# Side-chain swaps in a nanobody against SseB

The target is a bacterial SseB protein N-terminal domain-containing protein.

Target sequence: MEKLEQFIEEWNENDSETKKAFIEIMEHLKAMEGIKLDFIARPGVSYSLRPRHPGQEKRPLFAMADVIDDDPEARWLSVCFYEDMITDPDEMGDLIPGGLLGSDGYCFDLDEYDAEGVIYLKDRLTEAYKRASE

Starting nanobody, numbered sequentially like the target: QVQLQESGGGLVQPGGSLRLSCTASESLGRINVVGWYRQISGKERELVARILLRSDYTDYSDSVKGRFTITRDNTKNTVYLQMNSLKRGDTAVYYCNAIQRRDGGVNNIWGQGTQVTVSS

Here is the predicted structure of the unmutated complex.
Amino acid sequence: MEKLEQFIEEWNENDSETKKAFIEIMEHLKAMEGIKLDFIARPGVSYSLRPRHPGQEKRPLFAMADVIDDDPEARWLSVCFYEDMITDPDEMGDLIPGGLLGSDGYCFDLDEYDAEGVIYLKDRLTEAYKRASE
Amino acid sequence: QVQLQESGGGLVQPGGSLRLSCTASESLGRINVVGWYRQISGKERELVARILLRSDYTDYSDSVKGRFTITRDNTKNTVYLQMNSLKRGDTAVYYCNAIQRRDGGVNNIWGQGTQVTVSS
């Protein structure tokens, strides 16, 4: 996780405050017991935070929280799940064919800090974590 | 709304190579998935290759694995299909497709197609 800490240090916050949103999501994931967090850095493309529970037999992760880096001055978040691991009561996400490492991904976007939006995503992450730990 | 422009089709001999280009009207970071599809005369349109632009995960049909390569160039907003070792059976109209989550919905956008003809 030293690469993740370096990425956070080097990320200059802007008016959209998407760094703040990412840190809150990251800290929510870090507080989950028994998970493995992988971080895949792809400068100019994305920075991907990928939680996995050891109990998962076939899936390599239970969520994928990406920072989109095609414009480093306007980074934004895309958080994707397997559809069967979450609910979307406010209908904020959409199913993207092939959008999760070759599987269909149920994805949410956040292009600016929104406290209610971050709480909603944390709730989806908690749902996916519970399904992954069963 | 994103628009797609294909180019690079043409006539080629068996065993030859072509590179198709699909240029998007906006940043590739705003697009979730780009795919190349083809329509062989008398058949339904079929997936050839696709790339998940946010992860660079790629997927190929069995008929083209090892011969075709999908890549991208963010600076040109372009996705490429490198087609090597072309066969007569690869003759088709090739279409670029983009899938984009936007404004609380999913847009599925198609280019106009480019003809590839493999002829001995």
């Amino acid at each position: 996780m030293e690469k993740l800490e370096q990425f956070i240090e080097e990320w200059n916050e802007n008016d959209s405050e998407t760094k703040k949103a990412f840190i809150e999501i990251m800290e929510h994931l870090k507080a989950m017991e028994g998970i493995k967090l992988d971080f895949i850095a792809r400068p100019g493309v994305s920075y991907s935070l990928r939680p996995r529970h050891p109990g998962q037999e076939k899936r390599p992760l239970f969520a994928m929280a990406d920072v989109i880096d095609d414009d480093p001055e306007a980074r934004w978040l895309s958080v994707c799940f397997y559809e069967d691991m979450i609910t979307d009561p406010d209908e904020m996400g959409d199913l993207i064919p092939g959008g999760l490492l070759g599987s269909d991904g149920y994805c949410f976007d956040l292009d600016e800090y929104d406290a209610e939006g971050v709480i909603y995503l944390k709730d989806r992450l908690t749902e996916a974590y519970k399904r992954a730990s069963e | 709304q994103v628009q797609l422009q294909e180019s690079g089709g043409g006539l080629v001999q068996p065993g030859g190579s072509l590179r198709l280009s699909c240029t998007a009207s906006e940043s590739l970071g705003r697009i979730n998935v780009v795919g190349w599809y083809r329509q062989i005369s008398g058949k339904e349109r079929e997936l050839v290759a696709r790339i998940l632009l946010r992860s660079d995960y790629t997927d190929y049909s069995d008929s083209v694995k090892g011969r075709f390569t999908i890549t991208r160039d963010n600076t040109k907003n372009t996705v490429y299909l490198q087609m090597n070792s072309l066969k007569r059976g690869d003759t088709a109209v090739y279409y670029c497709n983009a899938i984009q989550r936007r404004d609380g919905g999913v847009n599925n956008i198609w280019g106009q197609g480019t003809q590839v003809t493999v002829s001995s």

All structures and binding effects described here are computed predictions, and none has been measured.

## 1. N32V

The predicted outcome of N32V for engagement of the target is a loss. In CDR1, valine rests against the target's Ile96 just as asparagine does. Elsewhere, binder Arg30 gains a salt bridge, but hydrogen bonds to the target's Gly44 and Met92 backbones disappear. A greasier side chain apparently adds little here, and the starting sequence remains the working design.

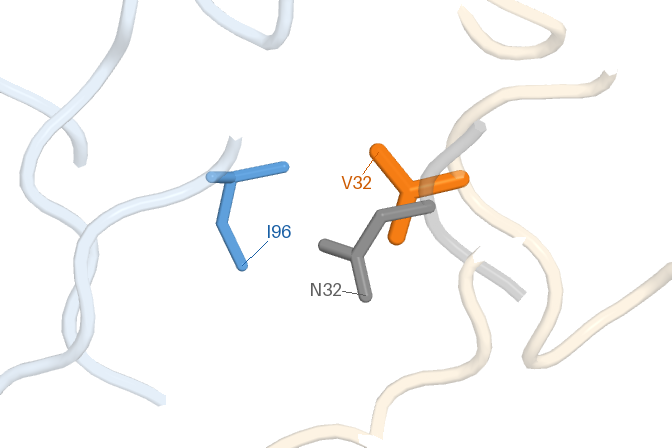
N32V beside target Ile96, with the old side chain gray, the new one orange and target residues blue. The close-ups each come from a single predicted structure, whose polar contacts are dashed; the text goes by what most predictions agree on, which may be fewer bonds.

## 2. V33L/R101L

Between V33L/R101L and the working design, predicted binding strongly favors the working design. The mutant cannot be placed reliably on the target. Binder Val33 in CDR1 only grazes the surface, but Arg101 in CDR3 forms salt bridges with the target's Asp94 and Asp109 and hydrogen bonds to its backbone. Leucine can do neither, a plausible cause, although the swaps are not separated.

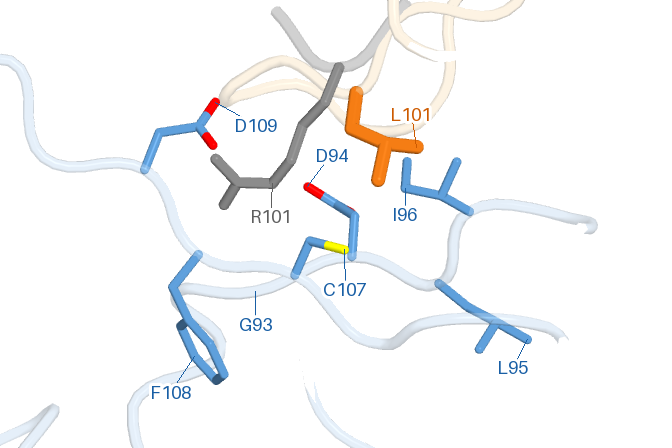
R101L laid onto the earlier pose, near target Asp94, Ile96, Cys107 and Asp109.

## 3. G105D

For predicted binding, G105D is severely detrimental, leaving no dependable model of the complex. Gly105 in CDR3 lies at the edge of the target's Asp94. An aspartate here may repel that carboxylate, or deny the loop a shape that glycine allows.

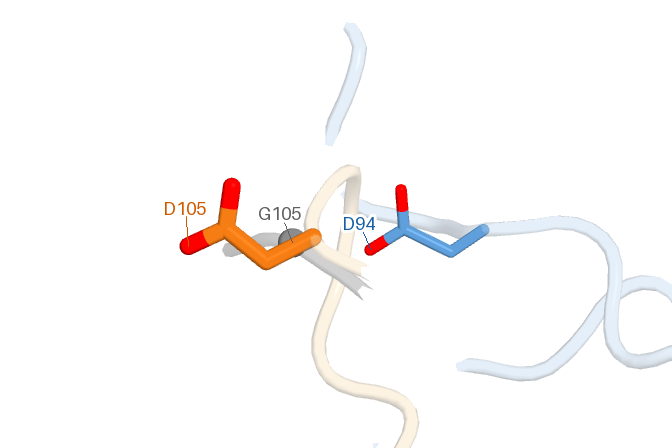
G105D laid onto the earlier pose, beside target Asp94.

## 4. S55R/Y57F

The modelled interaction of S55R/Y57F loses much strength against the working design, and its binding position is uncertain. In CDR2, the Ser55 backbone hydrogen-bonds to the target's Arg42, while Tyr57 covers the target's Leu101 and Gly102. Phenylalanine keeps the ring, so an added positive charge near Arg42 is the likelier culprit, though not an isolated one.

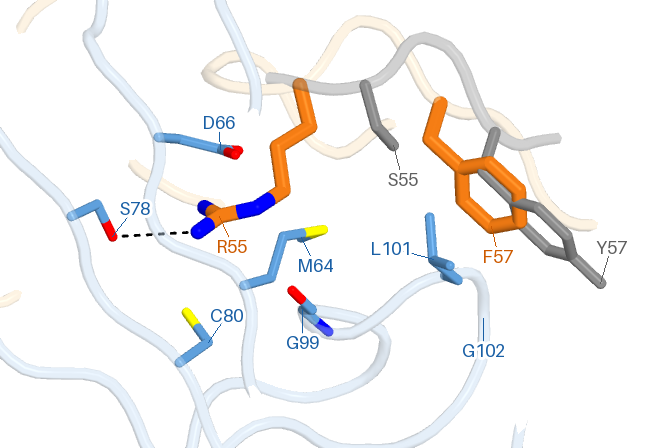
S55R/Y57F with target Met64, Asp66, Leu101 and Gly102.

## 5. L52H/G104K

With L52H/G104K, the binder is predicted to hold the target more tightly. Leu52 in CDR2 lies across the target's Gly98, Gly99 and Leu101; histidine concentrates on Gly99 and hydrogen-bonds to its backbone. Glycine-rich loops leave peptide groups exposed, which may reward a polar partner. Lys104 in CDR3 only brushes the target's Asp94, as glycine does. Both swaps enter the working design, and their shares of the gain are unknown.

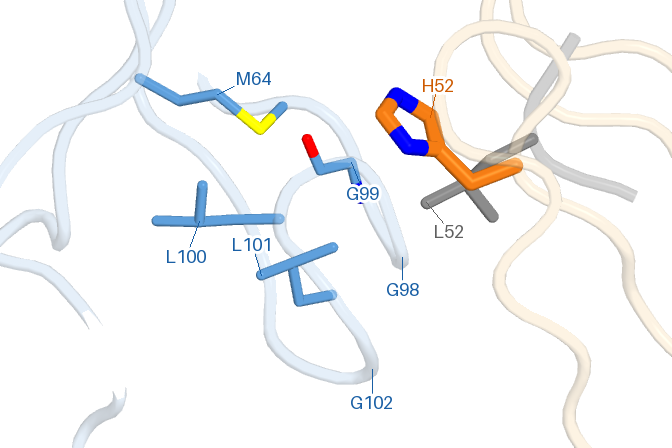
L52H beside target Gly98, Gly99 and Leu101.

## 6. S27Y/R30Y/Y57K

S27Y/R30Y/Y57K brings a large predicted loss of engagement, with no trustworthy placement. In the working design, CDR1 holds the target's Asp70 through a hydrogen bond from Ser27 and a salt bridge from Arg30. Tyrosines add bulk and remove the charge, while Lys57 takes away the binder's ring over target Leu101. Any of these could contribute.

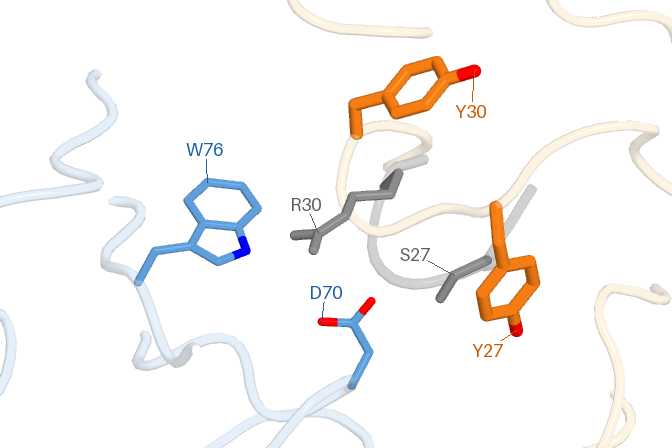
R30Y and S27Y laid onto the earlier pose, near target Asp70 and Trp76.

## 7. H52D

When H52D is set against the working design, the predicted advantage goes to the mutant. Aspartate stays against the target's Gly99 but lacks histidine's hydrogen bond, so the contacts do not explain the gain. A short polar side chain may simply fit this loop better. Asp52 is carried forward.

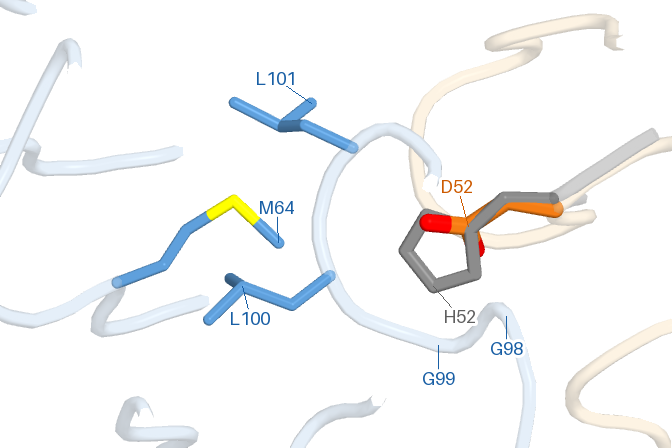
H52D beside target Gly98, Gly99 and Leu101.

## 8. R50N/D52N/R101Y

R50N/D52N/R101Y is expected to be highly detrimental to binding, and no convincing complex emerges. The swaps neutralize two CDR2 residues, Arg50 at the fringe of the target's glycine-rich loop and Asp52 against it. They also put a rigid ring where binder Arg101 reaches the target's Asp94 and Asp109. Lost charge pairing and crowding are both possible causes.

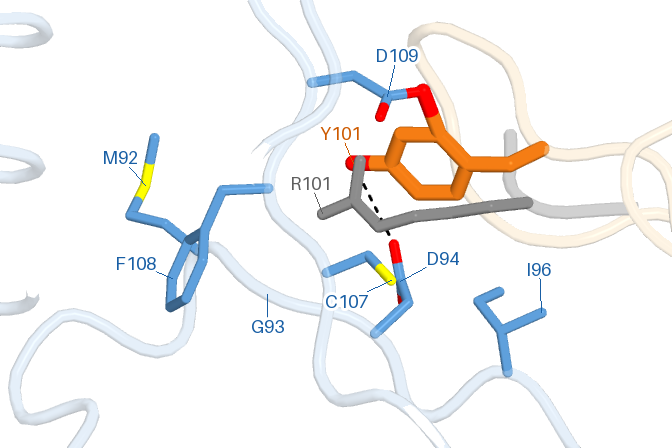
R101Y among target Asp94, Ile96, Cys107 and Asp109.

## 9. D103P

The D103P mutant makes a far weaker predicted interaction than the working design. Neither residue at this CDR3 position touches the target consistently, yet nearby binder Arg101 loses contact with target Gly93. Proline restricts the backbone and removes an amide hydrogen, so the damage probably travels through the loop's shape.

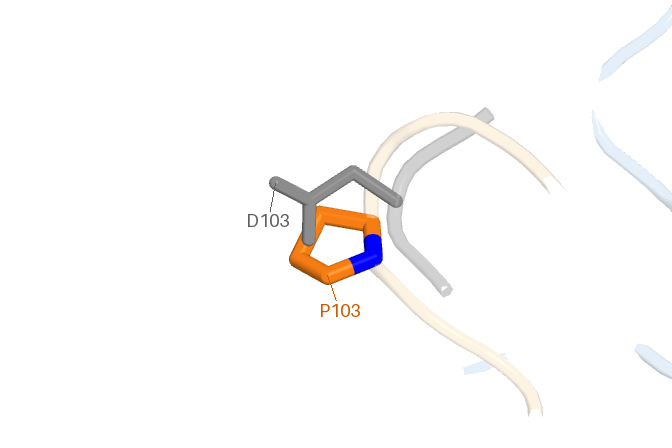
D103P, with no target residue close enough to be drawn.

## 10. V33N/L53W/R54W

With V33N/L53W/R54W, the binder is predicted to hold the target much more loosely. Asn33 trades packing on target Gly98 for a hydrogen bond to the Pro97 backbone. In CDR2, Trp53 makes as little contact as leucine, and Trp54 meets the target's Ile68 and Trp76 as arginine does. However, binder Asp52 leaves target Gly99 and Arg101 leaves target Met92 and Gly93, suggesting that the swaps shift the whole fit.

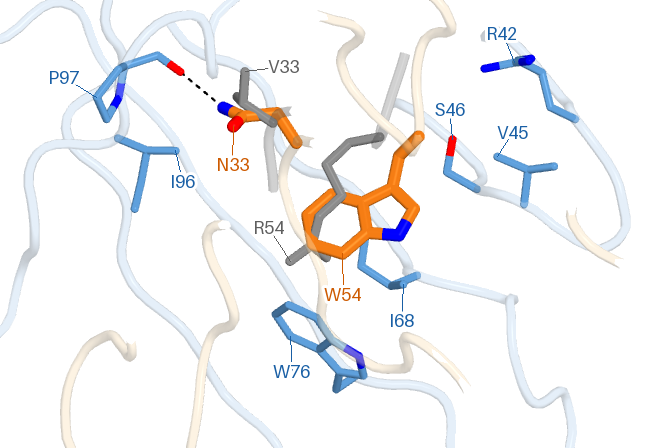
R54W and V33N with target Arg42, Ile68, Trp76 and Pro97.

## 11. S55G/D56E/Y57Q

The predicted outcome of S55G/D56E/Y57Q is a large loss. Contacts at these CDR2 positions hardly change: Gly55 remains peripheral, Glu56 keeps the salt bridge to target Arg42, and Gln57 still meets target Leu101 and Gly102. Binder Asp52 does part from target Gly99, but that hardly explains so large a drop.

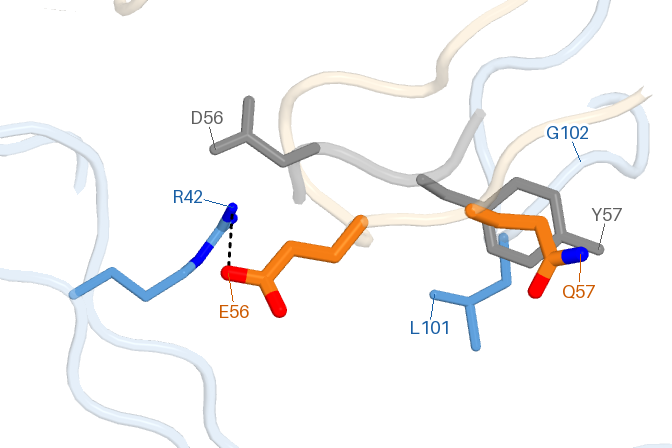
Y57Q and D56E with target Arg42, Leu101 and Gly102.

## 12. V33I/R50S/I99D

Comparing V33I/R50S/I99D with the working design, predicted binding favors the working design. Ile33 moves from target Gly98 to Ile96, which binder Asn32 no longer touches, and Ser50 falls out of reach. In CDR3, Asp99 gives up isoleucine's packing on target Pro97. A carboxylate seems poorly suited to that nonpolar patch, and new CDR1 contacts apparently fail to compensate.

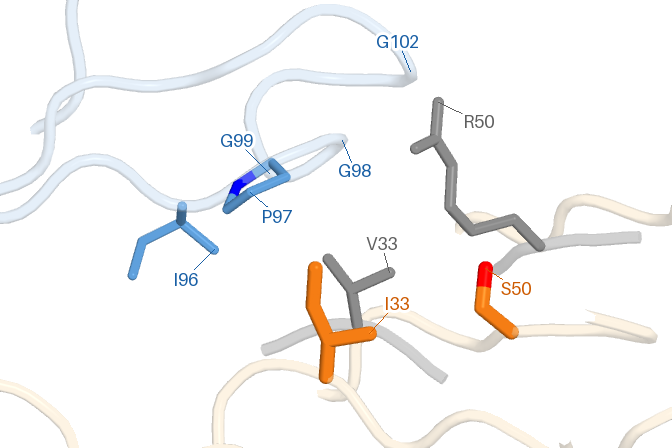
V33I and R50S with target Ile96, Pro97, Gly98 and Gly102.

## 13. S55D/Y57F/I99V

For modelled binding, S55D/Y57F/I99V is strongly detrimental. Asp55 gains a backbone hydrogen bond to target Arg42 and Phe57 preserves the ring's contacts, but Val99 shifts from target Pro97 to Ile96. Binder residues 32, 33 and 52 all lose their packing along the target's Ile96–Gly99 stretch, which may account for the decline.

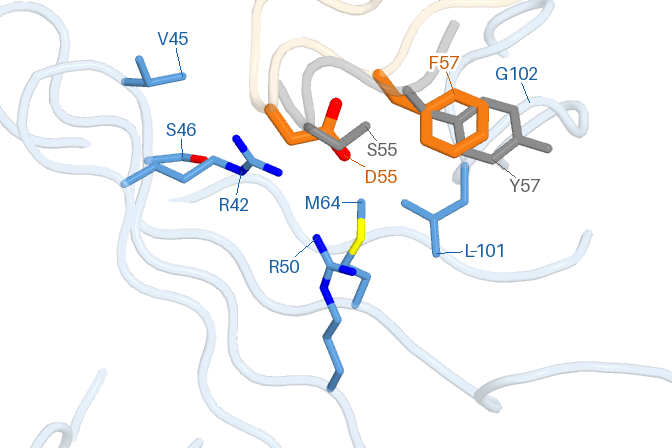
S55D and Y57F with target Arg42, Arg50, Leu101 and Gly102.

## 14. L53E/I99T

The predicted interaction of L53E/I99T falls far short of the working design's. Glu53 approaches target Arg42 without forming a salt bridge. Thr99 touches target Ile96 instead of Pro97, and binder Asp52 again loses target Gly99. Isoleucine's longer nonpolar reach may help seat the binder, though no mutant tests this alone.

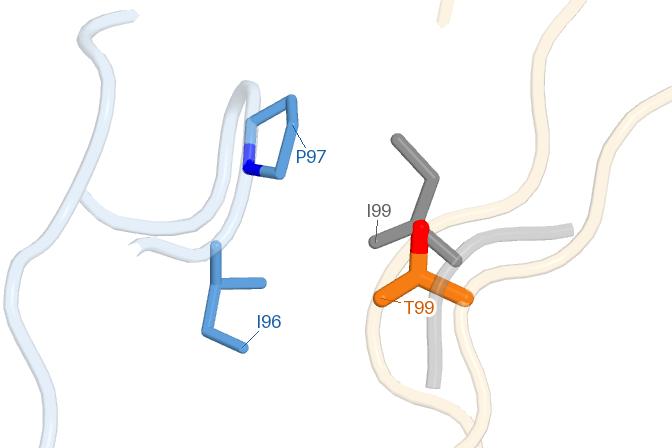
I99T beside target Ile96 and Pro97.

## 15. R30I/D52F/R101L

With R30I/D52F/R101L, the binder is expected to bind far more weakly, and its placement becomes unreliable. Hydrophobic groups replace binder Arg30 near target Asp70, Asp52 against target Gly99, and Arg101 at target Asp94 and Asp109. These surroundings offer carboxylates and backbone groups, whose hydrogen-bonding needs the new side chains presumably leave unmet.

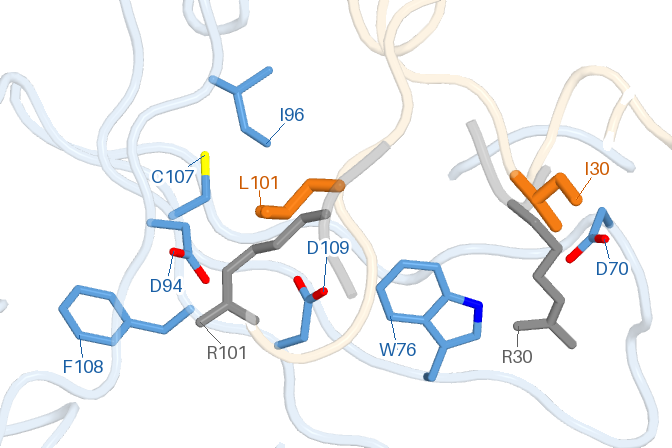
R101L and R30I with target Asp70, Trp76, Asp94 and Asp109.

## 16. S55D/R101G/G105A

S55D/R101G/G105A yields a predicted loss of engagement. Asp55 now leans on target Leu101, and Ala105 retains glycine's backbone hydrogen bond to target Asp94. Gly101 forfeits arginine's salt bridges, hydrogen bonds and packing, the most evident cost. The drop is milder than in the mutants with leucine or tyrosine there, although the accompanying swaps differ.

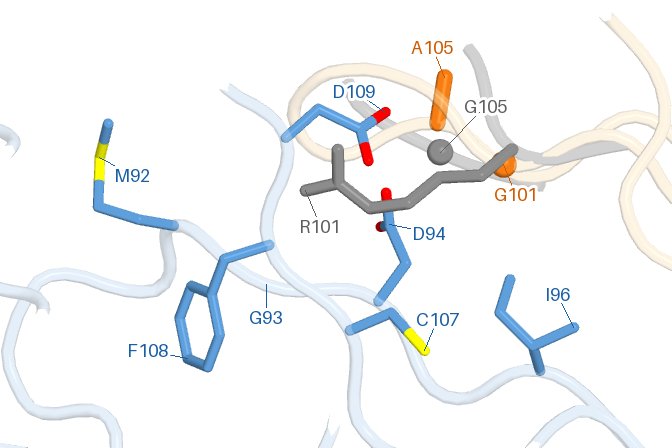
R101G and G105A with target Asp94, Ile96, Cys107 and Asp109.

## 17. G29N/R101Q/K104G

Between G29N/R101Q/K104G and the working design, the predicted advantage lies with the mutant. Where glycine only skims the target, Asn29 in CDR1 hydrogen-bonds to the Gly44 backbone and packs against Val45 and Asp70. Gln101 gives up the salt bridges but hydrogen-bonds to the target's Asp94 and Cys107 backbone and still lies against Ile96, so a positive charge appears dispensable here. Position 104 returns to glycine and stays peripheral. All three swaps are kept, with no way to divide the credit.

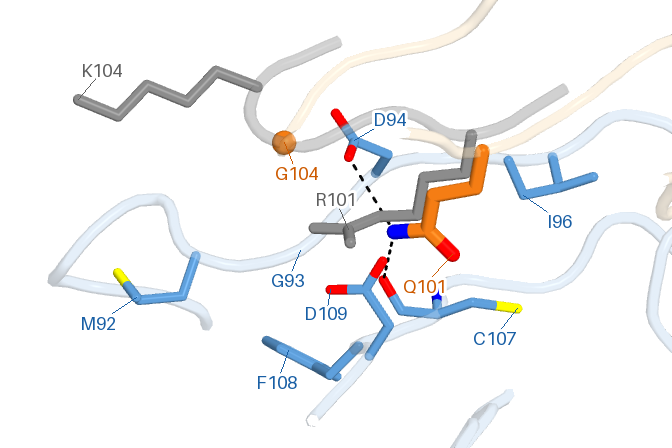
R101Q and K104G with target Asp94, Ile96, Cys107 and Asp109.

## What the target asks of a binder

The best design overall carries G29N/L52D/R101Q and is predicted, with a confidently modelled interface, to bind far better than the starting nanobody.

Final sequence: QVQLQESGGGLVQPGGSLRLSCTASESLNRINVVGWYRQISGKERELVARIDLRSDYTDYSDSVKGRFTITRDNTKNTVYLQMNSLKRGDTAVYYCNAIQQRDGGVNNIWGQGTQVTVSS

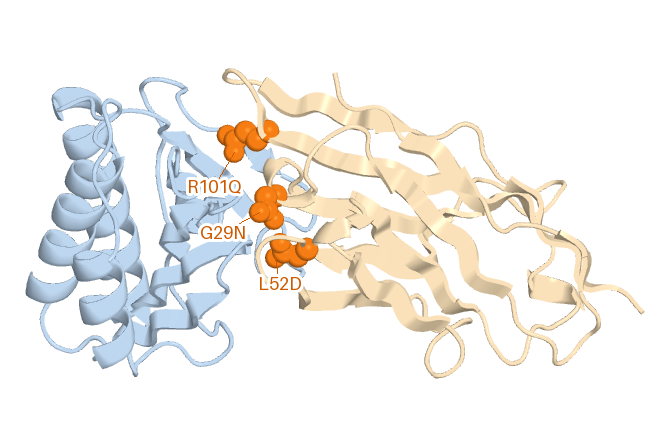
The final complex, with the target pale blue, the binder pale orange and side chains that differ from the start as orange spheres.

The predictions favor polar side chains that meet the target's exposed backbone. Binder position 52 does best as aspartate, the clearest preference because it is tested alone; in the final complex it rests on target Gly99 and hydrogen-bonds to the Leu101 backbone. Position 101 suits a flexible hydrogen-bond donor, glutamine or arginine, facing target Asp94 and Cys107. Asparagine at 29 links the binder to target Gly44.

Around these, the favored design pairs binder Arg30 with target Asp70, Asp56 with target Arg42, and Arg54 with target Ile68 and Ser78. Binder Asn32, Val33 and Val106 pack along the target's Asp94–Gly98 stretch, and Tyr57 covers target Leu101 and Gly102.

The models argue against valine at binder position 32, proline at 103 and aspartate at 105, each tested singly. With less certainty, since the swaps come in groups, they also disfavor leucine, tyrosine or glycine at 101, added bulk at 52 to 55, and replacement of Tyr57 or Ile99.